Student: The target is a DUF6713 family protein from Sphingobacterium: MPENLSFYLALSFFVTHELDAIRCREWRIFPVLSFLNERSARSIFIFAHVPLMFALLYKLGDDHKNGNFIRYMDMFFVGHLLMHILYIKHKDNEFKDWISWLIIGGAGLFGFVDLIY
The starting binder is: VVAVLRLMIAVYRALLEALRERRRRLREEIEENPDPPPPDLEDDLEIVEDMIFIALLQIAMFEVLLEREERREEQHQ

In silico complex, binder last:
């Protein structure tokens, strides 16, 4: 089995979650962006994907030397799942169907698996 | 890993086509309801356009990651 398979599965679920997050207007529920007006929060959420994706590709470009980066990303995937659980009752939370939670859960699950195996 | 990346690209290309069709229908519906267009239709169109933008970035990311993994496998064979 190729190295980091669980990481790439987690990343695939998380990236898919980021698309679902636009549909569900995720900027409304988490503290940094939820303090801004709707137009600003949405704009920052959407365009922040450009530098974040660049940073991801840059850090993964040296996989043999970036094992710590992969571990930090796995911690983030697990933490992200926990944040959704903590905010599940938020008045603006729109992540309610089973597909959304499969995707959120998949990112966290495979991130956790990659951390411990 | 290569198989997962190939699957994700195929799924996202299909998803992108579905998003483009929804964008087309929303644009038609807005055009059919002039002065002023219903705000819920305009909001839905904005969301779909943002989803298309991000899906294109995500496909590009998967394609770069796939190329890197294919090169890595070639070097170890």
């Amino acid at each position: 089995m190729p190295e980091n398979l669980s990481f790439y599965l987690a990343l695939s679920f998380f990236v898919t979650h980021e698309l679902d997050a636009i549909r569900c207007r995720e900027w409304r529920i988490f503290p940094v962006l939820s303090f801004l007006n709707e137009r600003s929060a949405r704009s920052i959420f959407i365009f922040a994907h450009v530098p974040l994706m660049f940073a991801l590709l840059y850090k993964l470009g040296d996989d043999h030397k970036n094992g710590n980066f992969i571990r930090y990303m796995d911690m983030f995937f697990v933490g992200h799942l926990l944040m959704h659980i903590l905010y599940i009752k938020h008045k603006d939370n729109e992540f309610k169907d089973w597909i959304s939670w499969l995707i959120i859960g998949g990112a966290g699950l495979f991130g956790f698996v990659d951390l411990i195996y | 890993v290569v198989a997962v990346l190939r699957l994700m690209i195929a799924v996202y290309r299909a998803l992108l086509e579905a998003l483009r069709e929804r964008r087309r229908r929303l644009r038609e519906e807005i055009e059919e309801n002039p002065d002023p267009p219903p705000p819920d239709l305009e909001d839905d169109l904005e969301i779909v356009e943002d989803m298309i933008f991000i899906a294109l970035l995500q496909i590009a990311m998967f394609e770069v990651l796939l190329e890197r993994e294919e090169r890595r496998e070639e070097q170890h064979q």
Every structure here is computed, and each substitution's effect is inferred from predictions rather than measured.

What does F62Y/R68Q/E69A do to predicted binding?

Tutor: Decline, and a steep one. Originally, binder F62 rests against target V15, while R68 and E69 hydrogen-bond to the target's L57 backbone and Y8. The variant has no reliable placement. Losing those bonds may matter, but the three substitutions can't be separated.

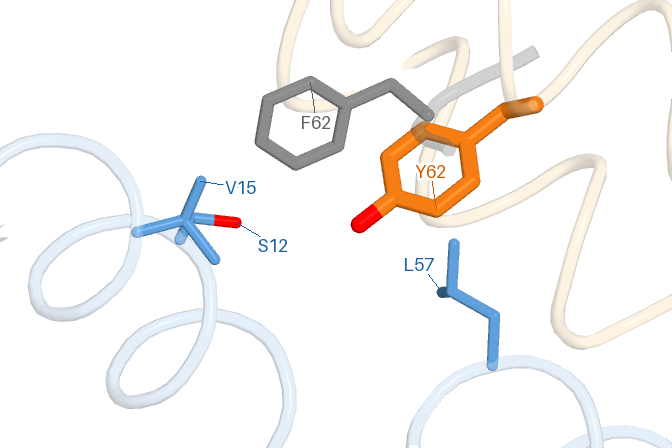
F62Y near target S12, V15 and L57, with the old side chain gray, the new orange and target residues blue. These views use one predicted model apiece and draw its polar contacts as dashes; the text goes by what most predictions agree on, which may be fewer bonds.

Student: Your verdict on M8L/I54Q/L57E: help, hindrance or neither?

Tutor: A large predicted hindrance, with no convincing complex. Binder M8 touched target S12, I54 nestled among target L19, I22, I46 and H49, and binder L57 met target M53. Polar side chains probably suit those last two, largely greasy, sites poorly.

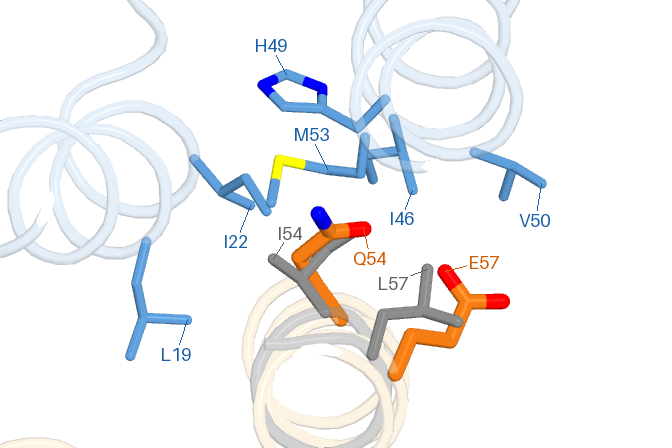
I54Q/L57E near target L19, I22, I46, H49, V50 and M53.

Student: Does Y12F tighten or loosen the modelled complex?

Tutor: It loosens it greatly, leaving the pose uncertain. Binder Y12 hydrogen-bonds to target T16, including its backbone. Phenylalanine lacks only the hydroxyl, so that group appears important.

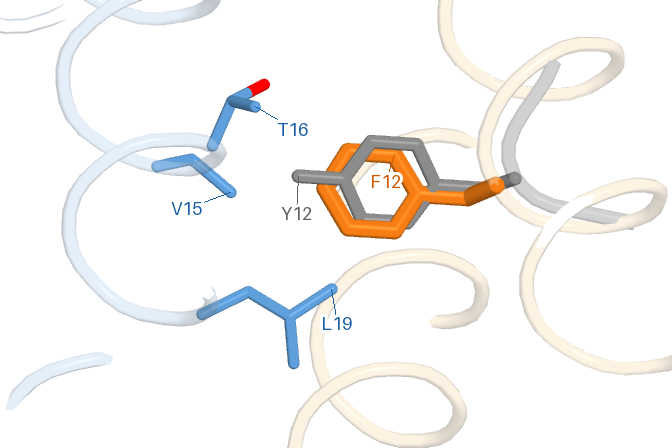
Y12F laid onto the earlier pose, beside target V15, T16 and L19.

Student: Is I54L/L57W/R68M likely to hurt the interaction?

Tutor: Yes, the prediction is far worse, with no dependable arrangement. Leucine reshapes the contact near target I22, tryptophan adds bulk near target M53, and methionine can't reproduce R68's hydrogen bond. Any could be responsible; hydrophobicity alone seems insufficient.

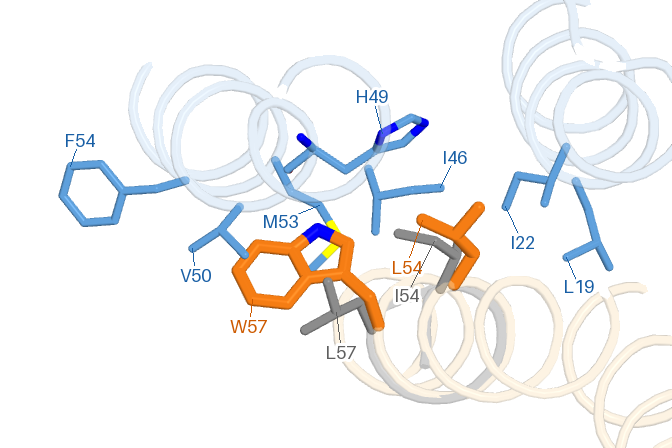
I54L/L57W laid onto the earlier pose, near target L19, I22, I46, H49 and M53.

Student: What's the predicted effect of M51K?

Tutor: Strongly negative, and the binder finds no settled position. M51, on its second helix, lay against target L19, I22 and R23. Lysine plausibly suffers from bringing positive charge beside an arginine and two nonpolar residues.

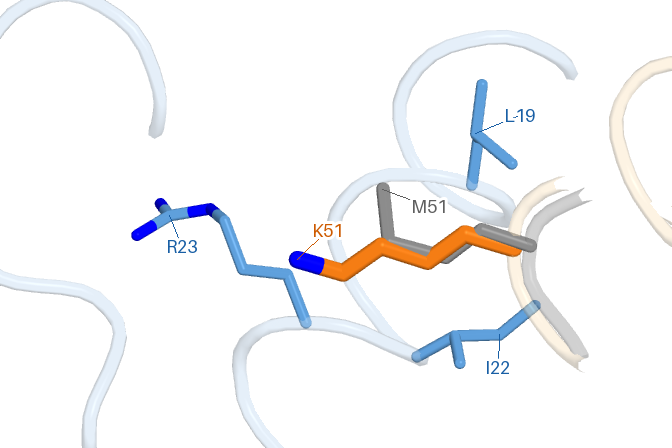
M51K laid onto the earlier pose, beside target L19, I22 and R23.

Student: Describe the expected binding consequence of L65I.

Tutor: A sharp decline, without a trustworthy pose. Binder L65 fitted against target Y8, L57 and L60. Isoleucine is the same size but branches nearer the backbone, which suggests shape matters here.

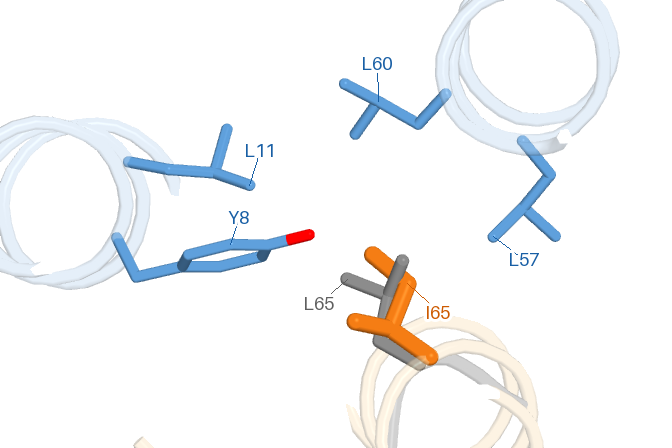
L65I laid onto the earlier pose, among target Y8, L11, L57 and L60.

Student: Is V1I/Y12V/M61V a help or a hindrance?

Tutor: A predicted hindrance. Binder residue 1 keeps target Y8 but loses P2 and L5. V12 forfeits the bonds to target T16 and only grazes V15. V61 keeps target M53 and L57 but no longer reaches V15. New contacts from the binder's first helix apparently don't compensate.

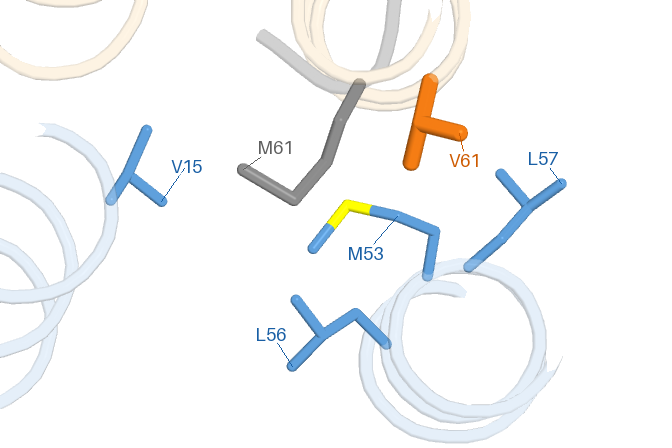
M61V with target V15, M53, L56 and L57.

Student: In the model, does F53H tighten or loosen things?

Tutor: It loosens the complex severely, and no clear binding mode remains. Binder F53 leaned on target I46. Histidine's smaller, more polar ring is presumably a poor partner for that hydrocarbon surface.

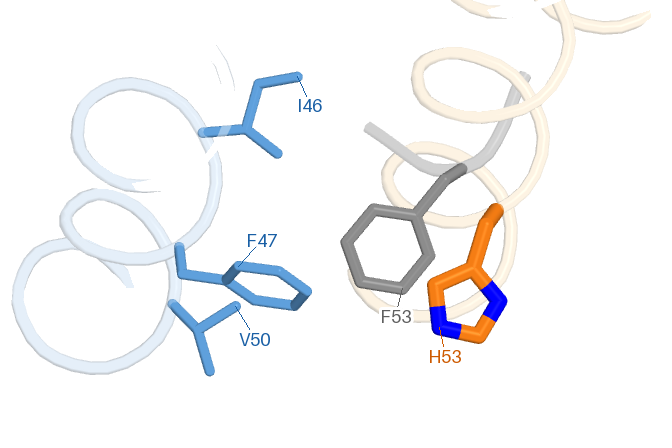
F53H near target I46, F47 and V50.

Student: Would you expect I54V to hurt?

Tutor: No, it should actually help, and this step gives a new incumbent. Valine retains target L19, I22 and H49 while releasing I46. Binder L57 gains target H49 and V50, and binder M61 gains target L56. One carbon fewer may let the second helix settle more snugly.

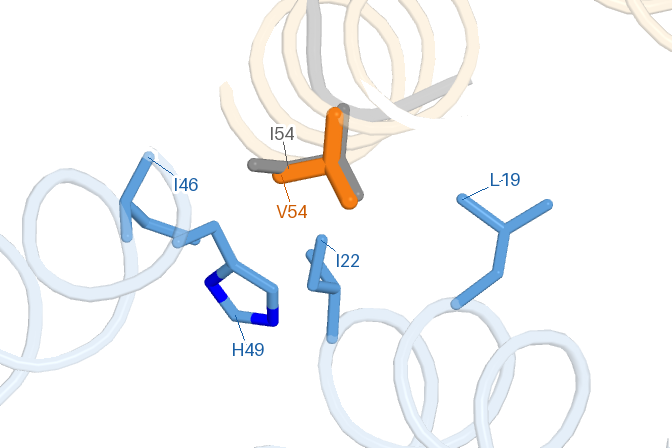
I54V among target L19, I22, I46 and H49.

Student: With V54 in place, what's the effect of M8Q/D44E/Q58M?

Tutor: Negative, by prediction. Binder Q8 adds a hydrogen bond to target T16, while E44 loses a faint brush with target R25. M58 touches target V15, E18, L19 and M53, but gives up glutamine's bond to the V15 backbone. That bond may outweigh the broader packing, though this step doesn't isolate it.

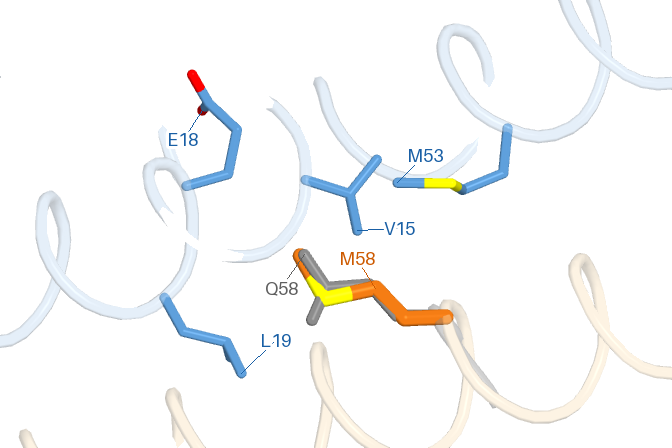
Q58M with target V15, E18, L19 and M53.

Student: And the consequence of M8Q alone?

Tutor: Essentially none is predicted, so the incumbent stays. Like methionine, Q8 touches target S12, and it adds hydrogen bonds to that residue's backbone and to target T16. However, binder Y12 loses its T16 bonds and V54 loses target L19. The gains and losses may cancel.

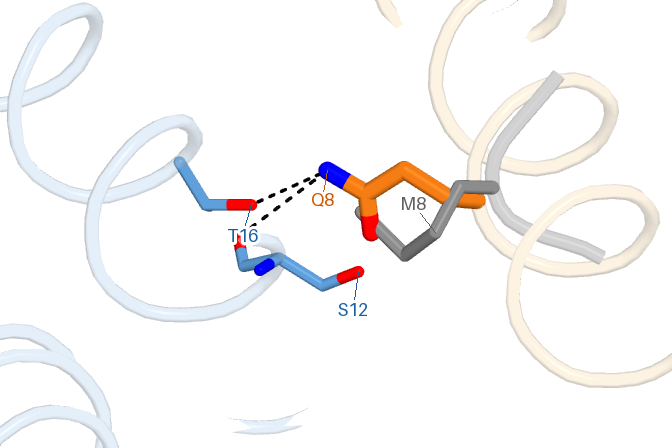
M8Q beside target S12 and T16.

Student: What's your verdict on V11L/M51Q/V64Q?

Tutor: A predicted help, and all three carry forward. Binder Q51 keeps target I22, loses R23, and swaps packing against L19 for a hydrogen bond to its backbone. Unlike lysine, it offers polarity without charge. Residue 64 still touches target L57, and residue 11 has no lasting target contact either way. Binder L65 and R68 gain packing on target Y8 and L57 respectively, while I47 loses target R25 and W27. The new bond is an appealing explanation, but the credit belongs to the trio.

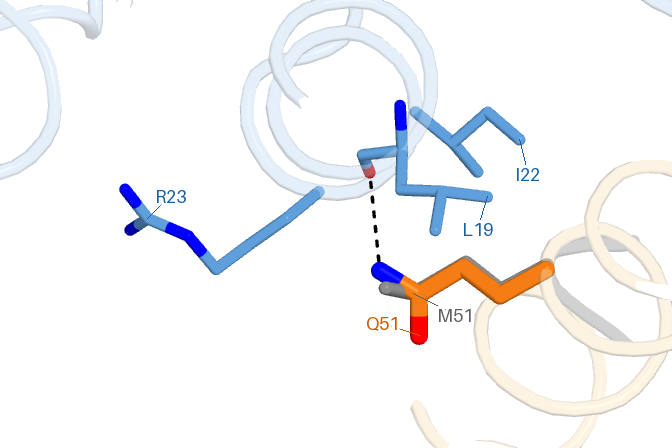
M51Q with target L19, I22 and R23.

Student: Does M8Q/I9V/E69Q tighten or loosen that incumbent's modelled complex?

Tutor: It loosens it. Binder residue 8 still touches target S12, and residue 9 stays off the interface. Q69 drops glutamate's hydrogen bond to target Y8. Nearby, L65 also loses Y8, and R68 loses its bond to the target's L57 backbone. Weaker anchoring at this end of the helix is a plausible cause.

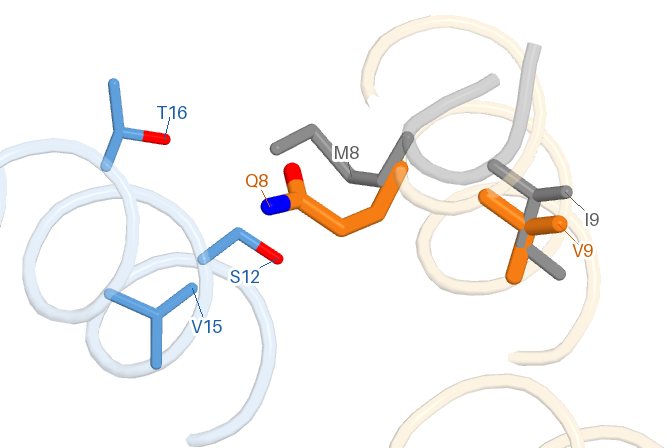
M8Q/I9V near target S12, V15 and T16.

Student: Is M8Q/A10R/P38G likely to hurt?

Tutor: Yes, it likely does. Binder Q8 adds bonds to target S12 and T16, though L65 loses target Y8. Positions 10 and 38 make no persistent target contact before or after. Glycine might make the binder's loop floppier, but the contacts don't really explain this result.

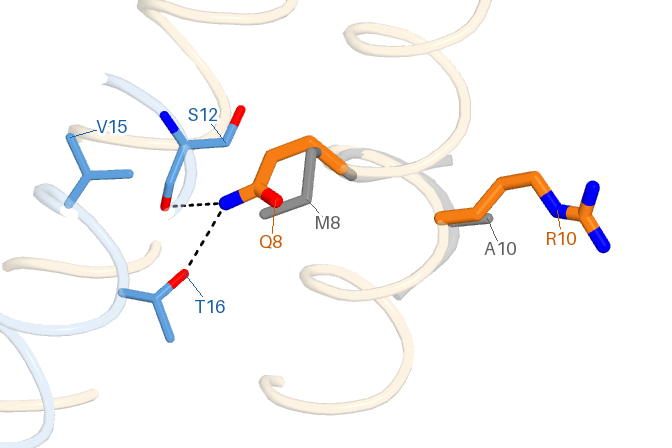
M8Q/A10R near target S12, V15 and T16.

Student: What's the predicted effect of E46A?

Tutor: Neutral, so the incumbent keeps E46. Alanine loses the salt bridge to target R42 but preserves the backbone hydrogen bond to it. The bridge seems dispensable, perhaps because binder D50 also pairs with R42.

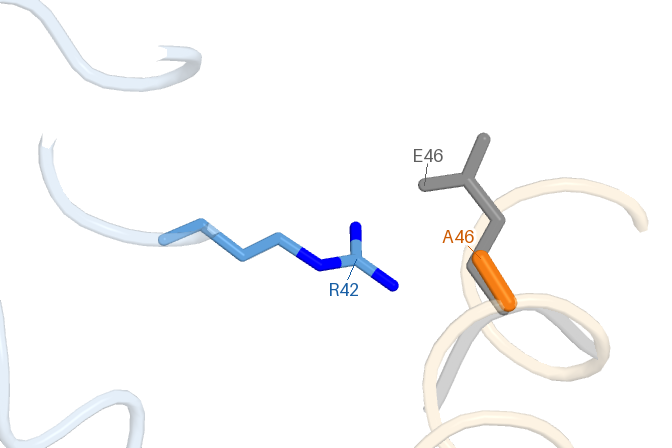
E46A beside target R42.

Student: Describe the binding consequence of Q58M by itself.

Tutor: A large predicted decline. Methionine still contacts target V15 and L19, but the hydrogen bond to V15's backbone disappears. Binder A55 also loses target L19, and L65 loses target Y8. This supports the idea that glutamine's amide helps hold the helix in position.

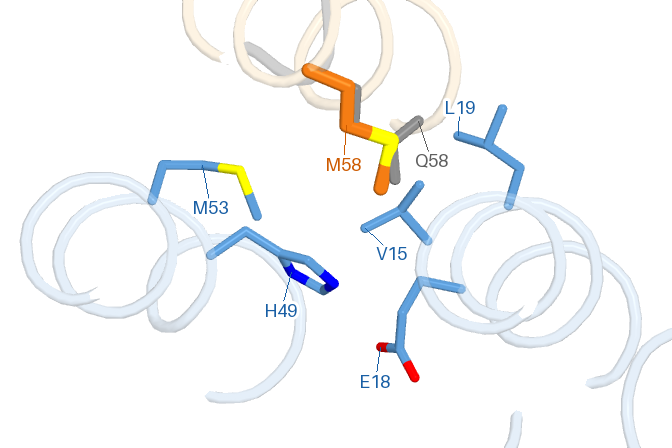
Q58M among target V15, E18, L19, H49 and M53.

Student: Which design comes out best overall?

Tutor: The one carrying V11L/M51Q/I54V/V64Q. Its predicted interface is confident and far better than the starting design's: VVAVLRLMIALYRALLEALRERRRRLREEIEENPDPPPPDLEDDLEIVEDQIFVALLQIAMFEQLLEREERREEQHQ

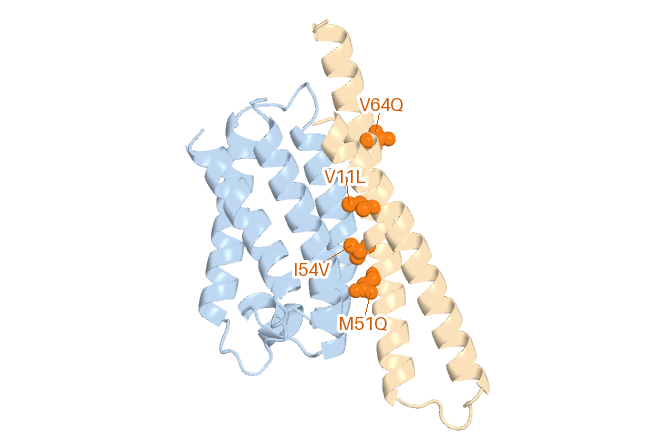
The final complex, with the target pale blue, the binder pale orange and side chains differing from the start as orange spheres.

Student: So what does this target want from a binder?

Tutor: The predictions favor a closely fitted nonpolar face along the binder's second helix. That means phenylalanine at 53 against target I46, F47 and V50, a compact valine at 54 against target L19, I22 and H49, and leucine at 65 against target Y8 and L57. Binder L57 and M61 cover target M53, though they were only changed in combinations.

They also favor well-placed hydrogen bonds, especially from binder Y12 to target T16 and from binder Q58 to the target's V15 backbone. Less directly supported are an uncharged glutamine at 51 and keeping R68 and E69. Position 8 tolerates glutamine and position 46 alanine, without predicted gain.

Avoid lysine at 51, histidine at 53, isoleucine at 65, and nonpolar replacements at 12 or 58. In these models, shape and specific hydrogen bonds appear to matter more than simply adding contacts.